# Side-chain swaps in an antibody against lumazine synthase

Our target was 6,7-dimethyl-8-ribityllumazine synthase from an unclassified Candidatus Pelagibacter.

Target sequence: MKKNCLIVISNFYQVISNNLLKGTIKILNDNKIKYDLRIVDGCFEIPQLVNILLKRKKYSFCVVLGCIIKGQTPHFSLLSKTVINEIMQISVKYSCPIGYGIISCINKKQAIIRSSGKKNKGAEATKAAISILKNI

Starting antibody, numbered sequentially along each chain: VH: QVQLVQSGAEVKKPGSSVKVSCKASGGTFSDAATGWVRQAPGQGLEWMGVISLYFEIKDYPQRFQGRVTITADESTATAYMELRSLRSDDTAVYYCARIPIGEEFQGFYDYWGQGTLVTVSS VL: DIQMTQSPSSLSASVGDRVTITCRASDMILNFVNWYQHKPGEAPKLLIYSAKKLHTGVPSRFSGSGSGTDFTLTINNLQPEDFATYYCQQGGLVLTSFGGGTKVEIK

Folding the sequences together gives this model.
């Protein structure tokens, strides 16, 4: 059975989101995994759309991507915690591994670093989700 | 009114180095990154790298790793691109360009320098 | 790395024509495509960013569209000053790339 991935990405911080996506796609291509891509405006929408889409179609795993920056996002800590908790609950609900590539950053500098090169959190989240699949 | 003024044309021998300067005016230097792009005769635009003092980032295409160094001096608002071990196929017009970091950080090159012709011949 | 493939490499058109230039990314990118105009002896000039947003001072006869992998630049009512080479760019701070260019020649 061919593996397929659902990617849901917030494009609120376009440069950072594109960097995260490049990292994810590189890992998927290296593993010859096909994917569907869905784009939302903000990170709050990500858990809602993932839940809807996983109800409608089976995926081997999902990767969620986005960025939340302190001081530019109202209720930074609350939003960050809420999104993580909701994504974990959805992963358990559908028995679907979800690589978590939504980065919560104190500023744009941190966001660029964590979305670039060897520190690319999109790539790391994708590897983590694939690793979970290897144990089932 | 942002302006980027580059250093003048240069003629170089193979194996030597060239260092092109790009002085920015009409804005705050640290509010933007500087990208470098070249165009060889009859060819398209080729990305050579980027520097951002604000993000503390330098990046280059793999094919230029080890040959190119991009630096910047905030006190003079000047970026530099040095290309080493020159070959005849490095003959090109070299451009610097500004990448704004403001509220809408979108990764586009909004203002470009006038270009610097570097000719590599024996 | 993401490669940007432009087509056509050149075209001829008359003043008043509508021309369309396409750019395809080798992998999915968001709306992260910029378009530039480059005339001989001049520096490149930004036209469109984020696939479809006009840069300040760019005439409304220029428009961009597309998402994912396929993007277009459209010039409506082609003018004599639009004779130039046009480039797409997969935007970003790092690991950006340009298409091969499309030369627009006036008949």
């Amino acid at each position: 059975m061919k593996k397929n991935c659902l990617i849901v990405i917030s494009n609120f911080y376009q440069v950072i989101s594109n960097n995260l996506l490049k990292g994810t796609i590189k890992i998927l291509n290296d593993n010859k995994i096909k994917y569907d891509l869905r784009i939302v405006d903000g990170c709050f929408e990500i858990p809602q759309l993932v839940n809807i889409l996983l109800k409608r179609k089976k995926y081997s795993f999902c990767v969620v991507l986005g960025c939340i920056i302190k001081g530019q996002t109202p209720h930074f800590s609350l939003l960050s915690k809420t999104v993580i908790n909701e994504i974990m609950q959805i992963s358990v609900k559908y028995s679907c591994p979800i690589g978590y590539g939504i980065i919560s950053c104190i500023n744009k500098k941190q966001a660029i670093i964590r979305s670039s090169g060897k520190k690319n959190k999109g790539a790391e989240a994708t590897k983590a989700a694939i690793s979970i699949l290897k144990n089932i | 009114q942002v302006q980027l003024v580059q250093s003048g044309a240069e003629v170089k021998k193979p194996g030597s180095s060239v260092k092109v300067s790009c002085k920015a005016s009409g804005g705050t230097f640290s509010d933007a990154a500087t990208g470098w792009v070249r165009q060889a005769p009859g060819q398209g635009l080729e990305w050579m790298g980027v520097i951002s003092l604000y993000f503390e980032i330098k990046d280059y295409p793999q094919r230029f790793q080890g040959r190119v160094t991009i630096t910047a001096d905030e006190s003079t608002a000047t970026a530099y691109m040095e290309l080493r071990s020159l070959r005849s196929d490095d003959t090109a017009v070299y451009y610097c360009a500004r990448i704004p970091i403001g509220e809408e950080f979108q990764g586009f090159y909004d203002y470009w320098g006038q270009g610097t012709l570097v000719t590599v011949s024996s | 790395d993401i490669q940007m493939t432009q087509s056509p490499s050149s075209l001829s058109a008359s003043v008043g024509d509508r021309v369309t230039i396409t750019c395809r990314a080798s992998d999915m990118i968001l709306n992260f495509v910029n378009w530039y105009q480059h005339k001989p002896g001049e520096a490149p000039k930004l036209l469109i960013y984020s696939a479809k947003k006009l840069h300040t001072g760019v005439p409304s006869r220029f428009s961009g569209s597309g998402s994912g992998t396929d993007f277009t630049l459209t010039i409506n009512n082609l003018q004599p000053e639009d004779f130039a080479t046009y480039y797409c760019q997969q935007g970003g701070l790092v690991l950006t790339s340009f298409g091969g260019g499309t030369k627009v020649e006036i008949k």

Every structure and binding change here was predicted by computer, not measured.

## Heavy G102T, light I29L and light G91A

This mutant was predicted to bind worse than the starting design, our baseline. Heavy G102 had made a backbone hydrogen bond to target K108, while light I29 and G91 only grazed target N18. The mutant could not be placed reliably. Enlarging the glycines may have strained their loops, but no single swap could be blamed.

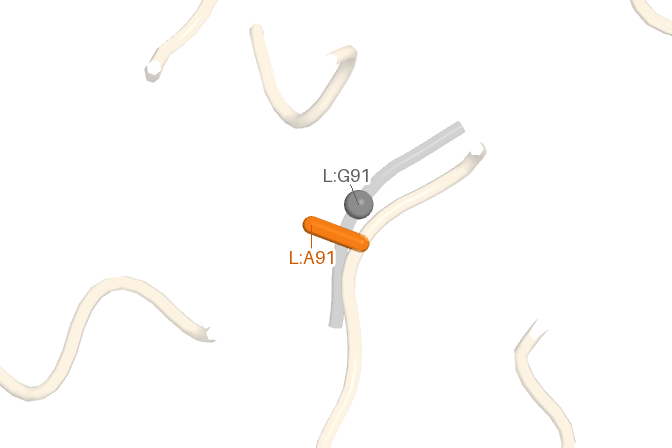
Light G91A, old side chain gray and new orange, with no target residue (otherwise blue) near enough to draw. The close-ups each come from a single predicted structure, whose polar contacts are dashed; some don't hold up in repeat predictions, and the text doesn't count them.

## Light D27V and light I29L

Predicted affinity decreased with this pair. Light D27, in CDR-L1, had rested against target I25 and hydrogen-bonded to N29, a bond valine's side chain cannot make. That loss was a plausible cause, but the binding mode became uncertain, and I29L had come along again.

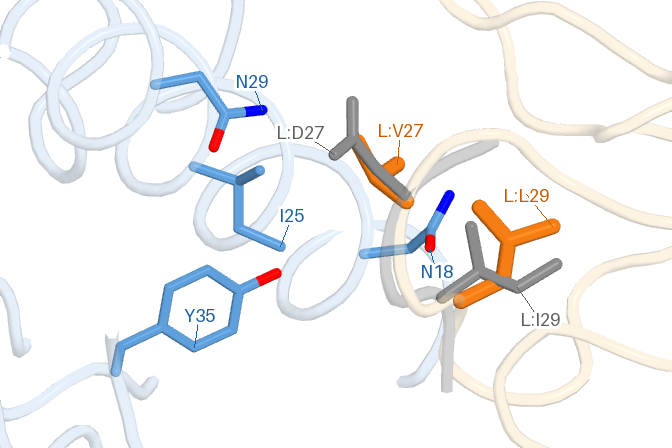
Light D27V and I29L beside target N18, I25, N29 and Y35.

## Heavy G107S and light L30F

Together, these swaps were predicted to destabilize the complex. Heavy G107 had only brushed target V15, whereas light L30 had nestled among target I9, N11, S17, N18, L21 and I39. Perhaps a rigid ring fitted that pocket poorly, though we had no dependable structure to check.

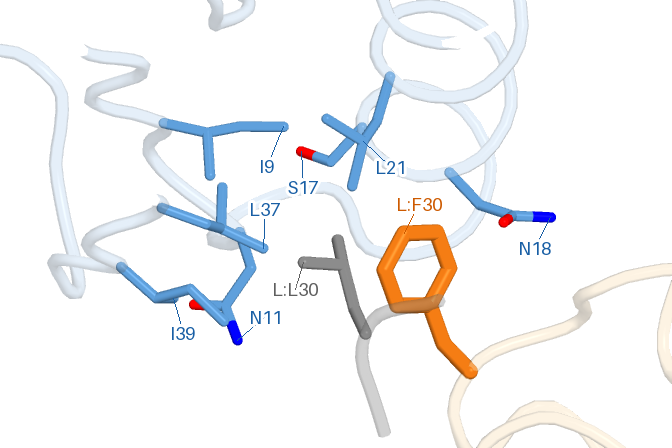
Light L30F among target I9, N11, S17, N18, L21, L37 and I39.

## Heavy I57F and light L93S

Here the combination was predicted to diminish binding. Heavy I57, in CDR-H2, and light L93, in CDR-L3, had both sat at the fringe of target I112. One grew bulkier, the other smaller and polar, and no clear docking emerged. Such faint original contacts explained little.

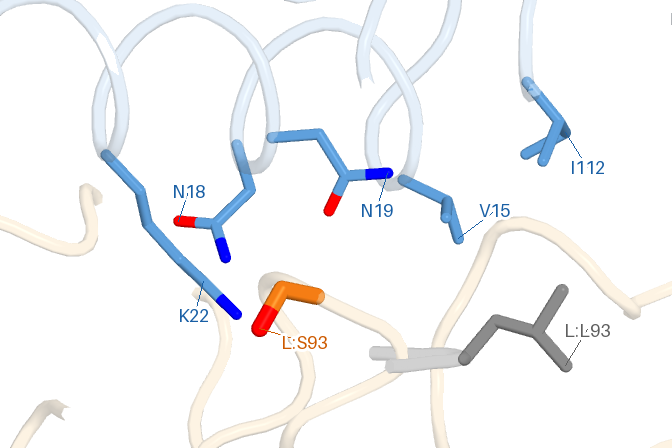
Light L93S, overlaid on the baseline pose, near target V15, N18, N19, K22 and I112.

## Heavy F105L and light V94T

This mutant was predicted to bind better and became the baseline. In CDR-H3, heavy F105 had lain against target V15 and I112; leucine kept V15 and reached I16 and K108 instead, perhaps because it was smaller and more flexible. Light T94 lost the backbone hydrogen bond that valine had made to target K22, and light M28 shifted from target Y35 toward L21. The credit belonged to the pair.

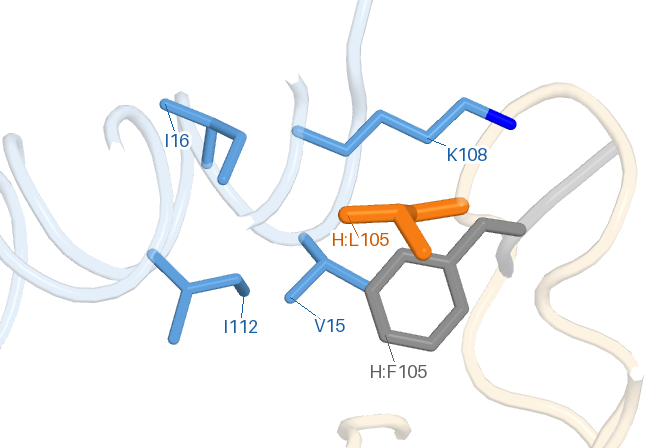
Heavy F105L with target V15, I16, K108 and I112.

## Heavy G107V

On its own, this swap was predicted to be damaging. Valine skimmed target V15, just as glycine had. Elsewhere, light Q90 gained a hydrogen bond to target K22, and light M28 left target L21. The contacts offered no clear reason, though CDR-H3 may have needed glycine's flexibility, which would also fit the earlier serine mutant.

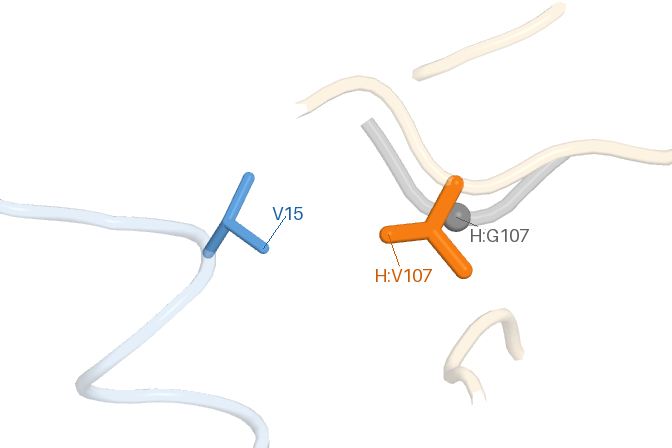
Heavy G107V beside target V15, with the old binder overlaid on the new pose.

## Light L93Y

With tyrosine here, predicted affinity decreased. The ring pressed against target V15 and I112, which leucine had only grazed, and new hydrogen bonds appeared to target N18 and K22. But light M28 came away from target L21 and I25, and light N31 lost its bond to target N11. A closer local fit apparently came at a cost to CDR-L1.

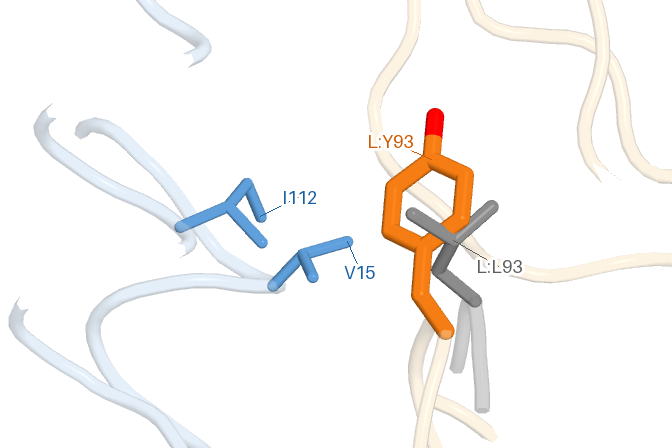
Light L93Y against target V15 and I112.

## Heavy F55D

This single swap was predicted to bind far worse. Heavy F55 had covered target K108, K109 and I112; with aspartate, no convincing complex formed. You might expect an acid to suit two lysines, but their side chains also offer long hydrocarbon stems. The ring probably depended on those, together with the isoleucine.

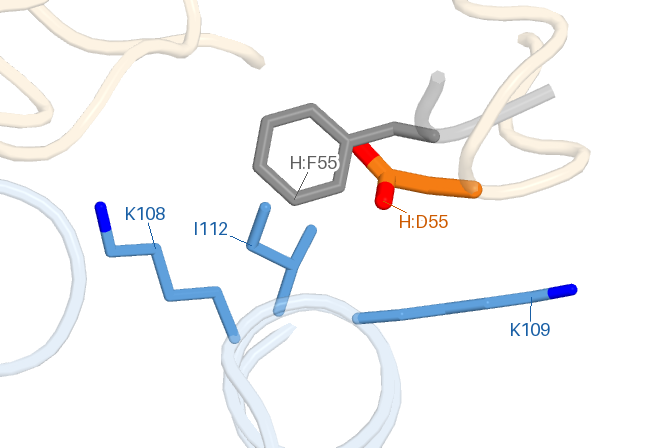
Heavy F55D facing target K108, K109 and I112.

## Heavy L105P and light L93R

These swaps were predicted to destabilize the complex severely. Heavy L105 had fitted against target V15, I16 and K108, with light L93 at the edge of V15 and I112. The mutant's placement was unresolved. Proline could have distorted CDR-H3, or arginine could have brought charge too near a greasy patch.

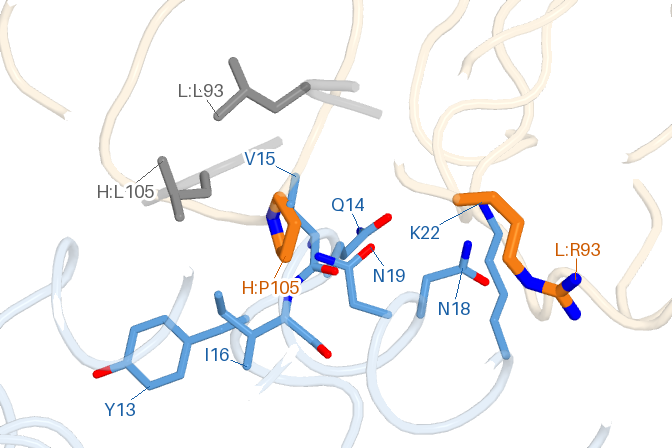
Heavy L105P and light L93R, overlaid on the baseline pose, near target Y13, Q14, V15, I16, N18, N19 and K22.

## Light L93E

Glutamate alone was predicted to diminish binding sharply. Leucine's slight contact with target V15 and I112 gave way to no trustworthy arrangement at all. Taken with serine, tyrosine and arginine, this suggested that the position preferred a moderately sized, nonpolar side chain.

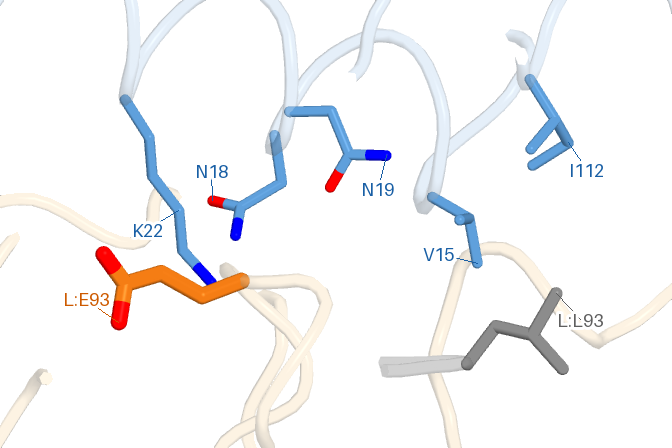
Light L93E, overlaid on the baseline pose, near target V15, N18, N19, K22 and I112.

## Heavy Y54G, light F32D and light L95G

This trio was predicted to be advantageous, and we carried it forward as the baseline. Light F32 had leaned on target Q14, V15 and N18; aspartate merely brushed Q14 and V15. Heavy 54 and light 95 stayed marginal to target K109 and K22, respectively.

Meanwhile, heavy I57 settled onto target I112, heavy Q106 onto Q14, and heavy L105 traded V15 for Y13, while light M28 lost L21 and I25. Removing bulk may have let the heavy loops sit closer, though no swap was tested alone.

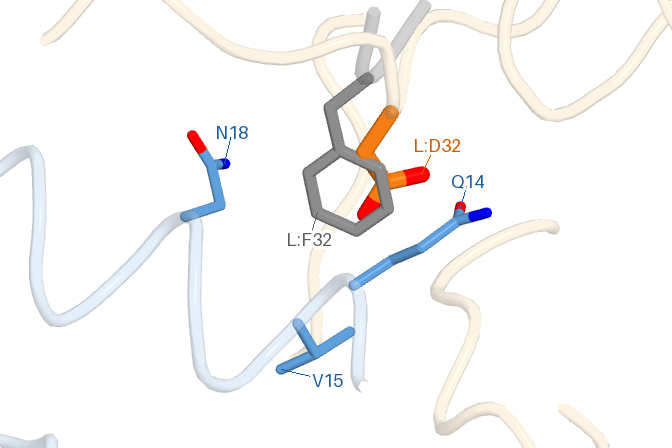
Light F32D beside target Q14, V15 and N18.

## Heavy G54D and light L30K

Predicted affinity decreased steeply for this mutant, and its position on the target was uncertain. Heavy G54 had been peripheral to target K109, but light L30 had filled the pocket lined by target I9, L21 and I39. Burying a lysine there was the likelier problem, although the aspartate could have contributed.

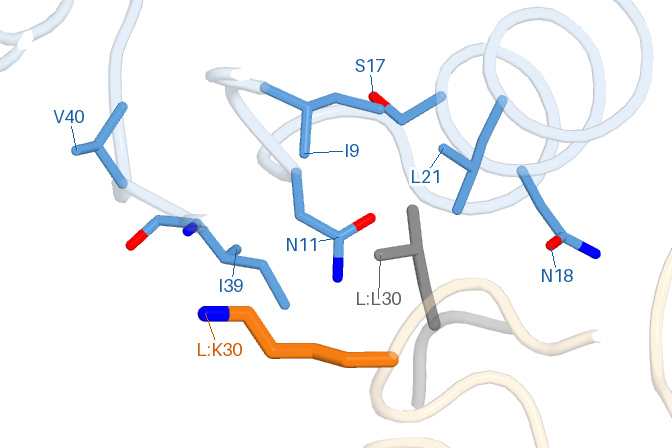
Light L30K, overlaid on the baseline pose, among target I9, N11, S17, N18, L21, I39 and V40.

## Heavy I101L

This swap was predicted to boost binding and gave us a new baseline. Isoleucine had hardly reached target K108; leucine made nonpolar contact with target V15, and heavy E104 came to rest on target F12. Moving the side chain's branch point outward apparently suited this part of CDR-H3.

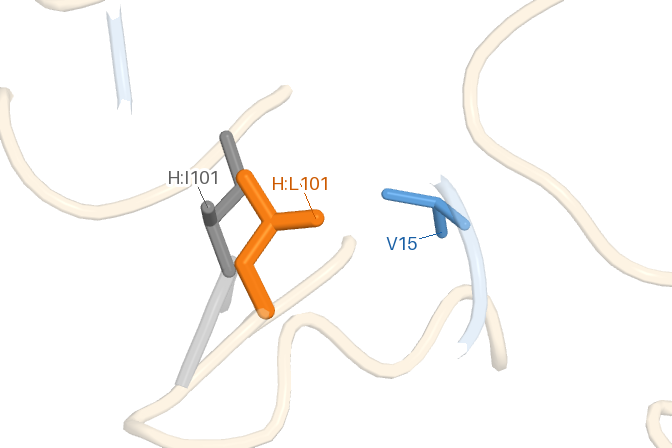
Heavy I101L next to target V15.

## Light K52S

Serine was predicted to be tolerated, with binding about unchanged, so the baseline stayed. Neither residue at this CDR-L2 position made lasting contact with the target, which probably explained the indifference.

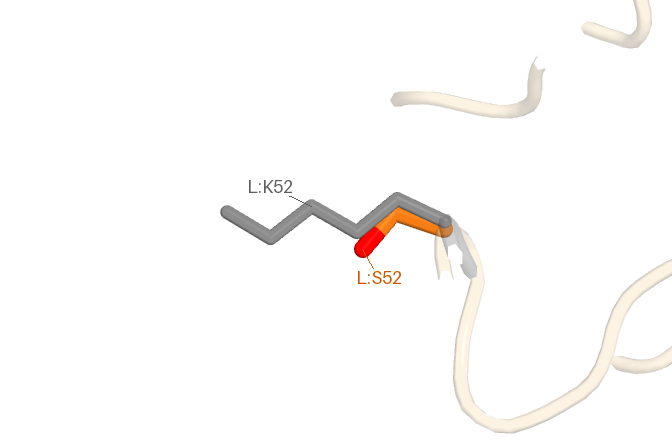
Light K52S, with no target residue near enough to draw.

## What the predictions favored

The best design carried heavy Y54G, I101L and F105L with light F32D, V94T and L95G. It had a confidently modelled interface and was predicted to bind far better than the start.

Final sequence: VH: QVQLVQSGAEVKKPGSSVKVSCKASGGTFSDAATGWVRQAPGQGLEWMGVISLGFEIKDYPQRFQGRVTITADESTATAYMELRSLRSDDTAVYYCARIPLGEELQGFYDYWGQGTLVTVSS VL: DIQMTQSPSSLSASVGDRVTITCRASDMILNDVNWYQHKPGEAPKLLIYSAKKLHTGVPSRFSGSGSGTDFTLTINNLQPEDFATYYCQQGGLTGTSFGGGTKVEIK

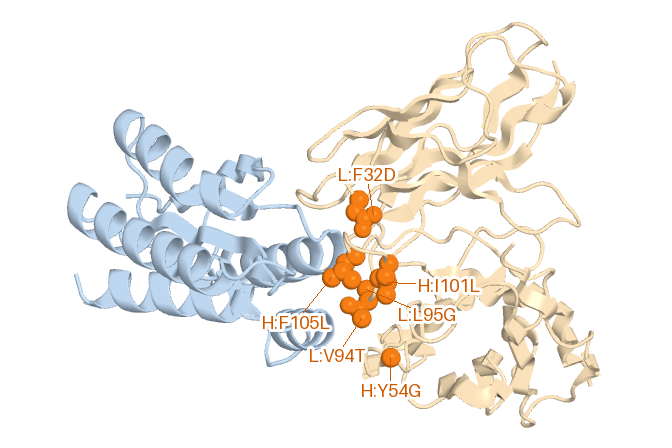
The final complex, target pale blue and binder pale orange, with changed side chains as orange spheres.

So what did this target want? The predictions favored nonpolar anchors: an aromatic ring at heavy 55 over target K108, K109 and I112, leucine at light 30 in the I9, L21 and I39 pocket, and leucines at heavy 101, heavy 105 and light 93 around target V15, I16 and I112.

Polar partners surrounded those anchors. Heavy E56 and E103 formed salt bridges with target K109 and K108, respectively, and the CDR-H3 backbone hydrogen-bonded to target Q14, V15 and K108. Light D27, N31, S50 and Q90 bonded to target N29, N11, Q14 and K22, in that order.

The predictions argued against charge at heavy 55 or light 93, a bulky ring at light 93, and valine at heavy 107. Less directly, since those swaps came in combinations, they favored leaving light L30 alone, avoiding proline at heavy 105, and keeping side chains small at heavy 54, light 32 and light 95.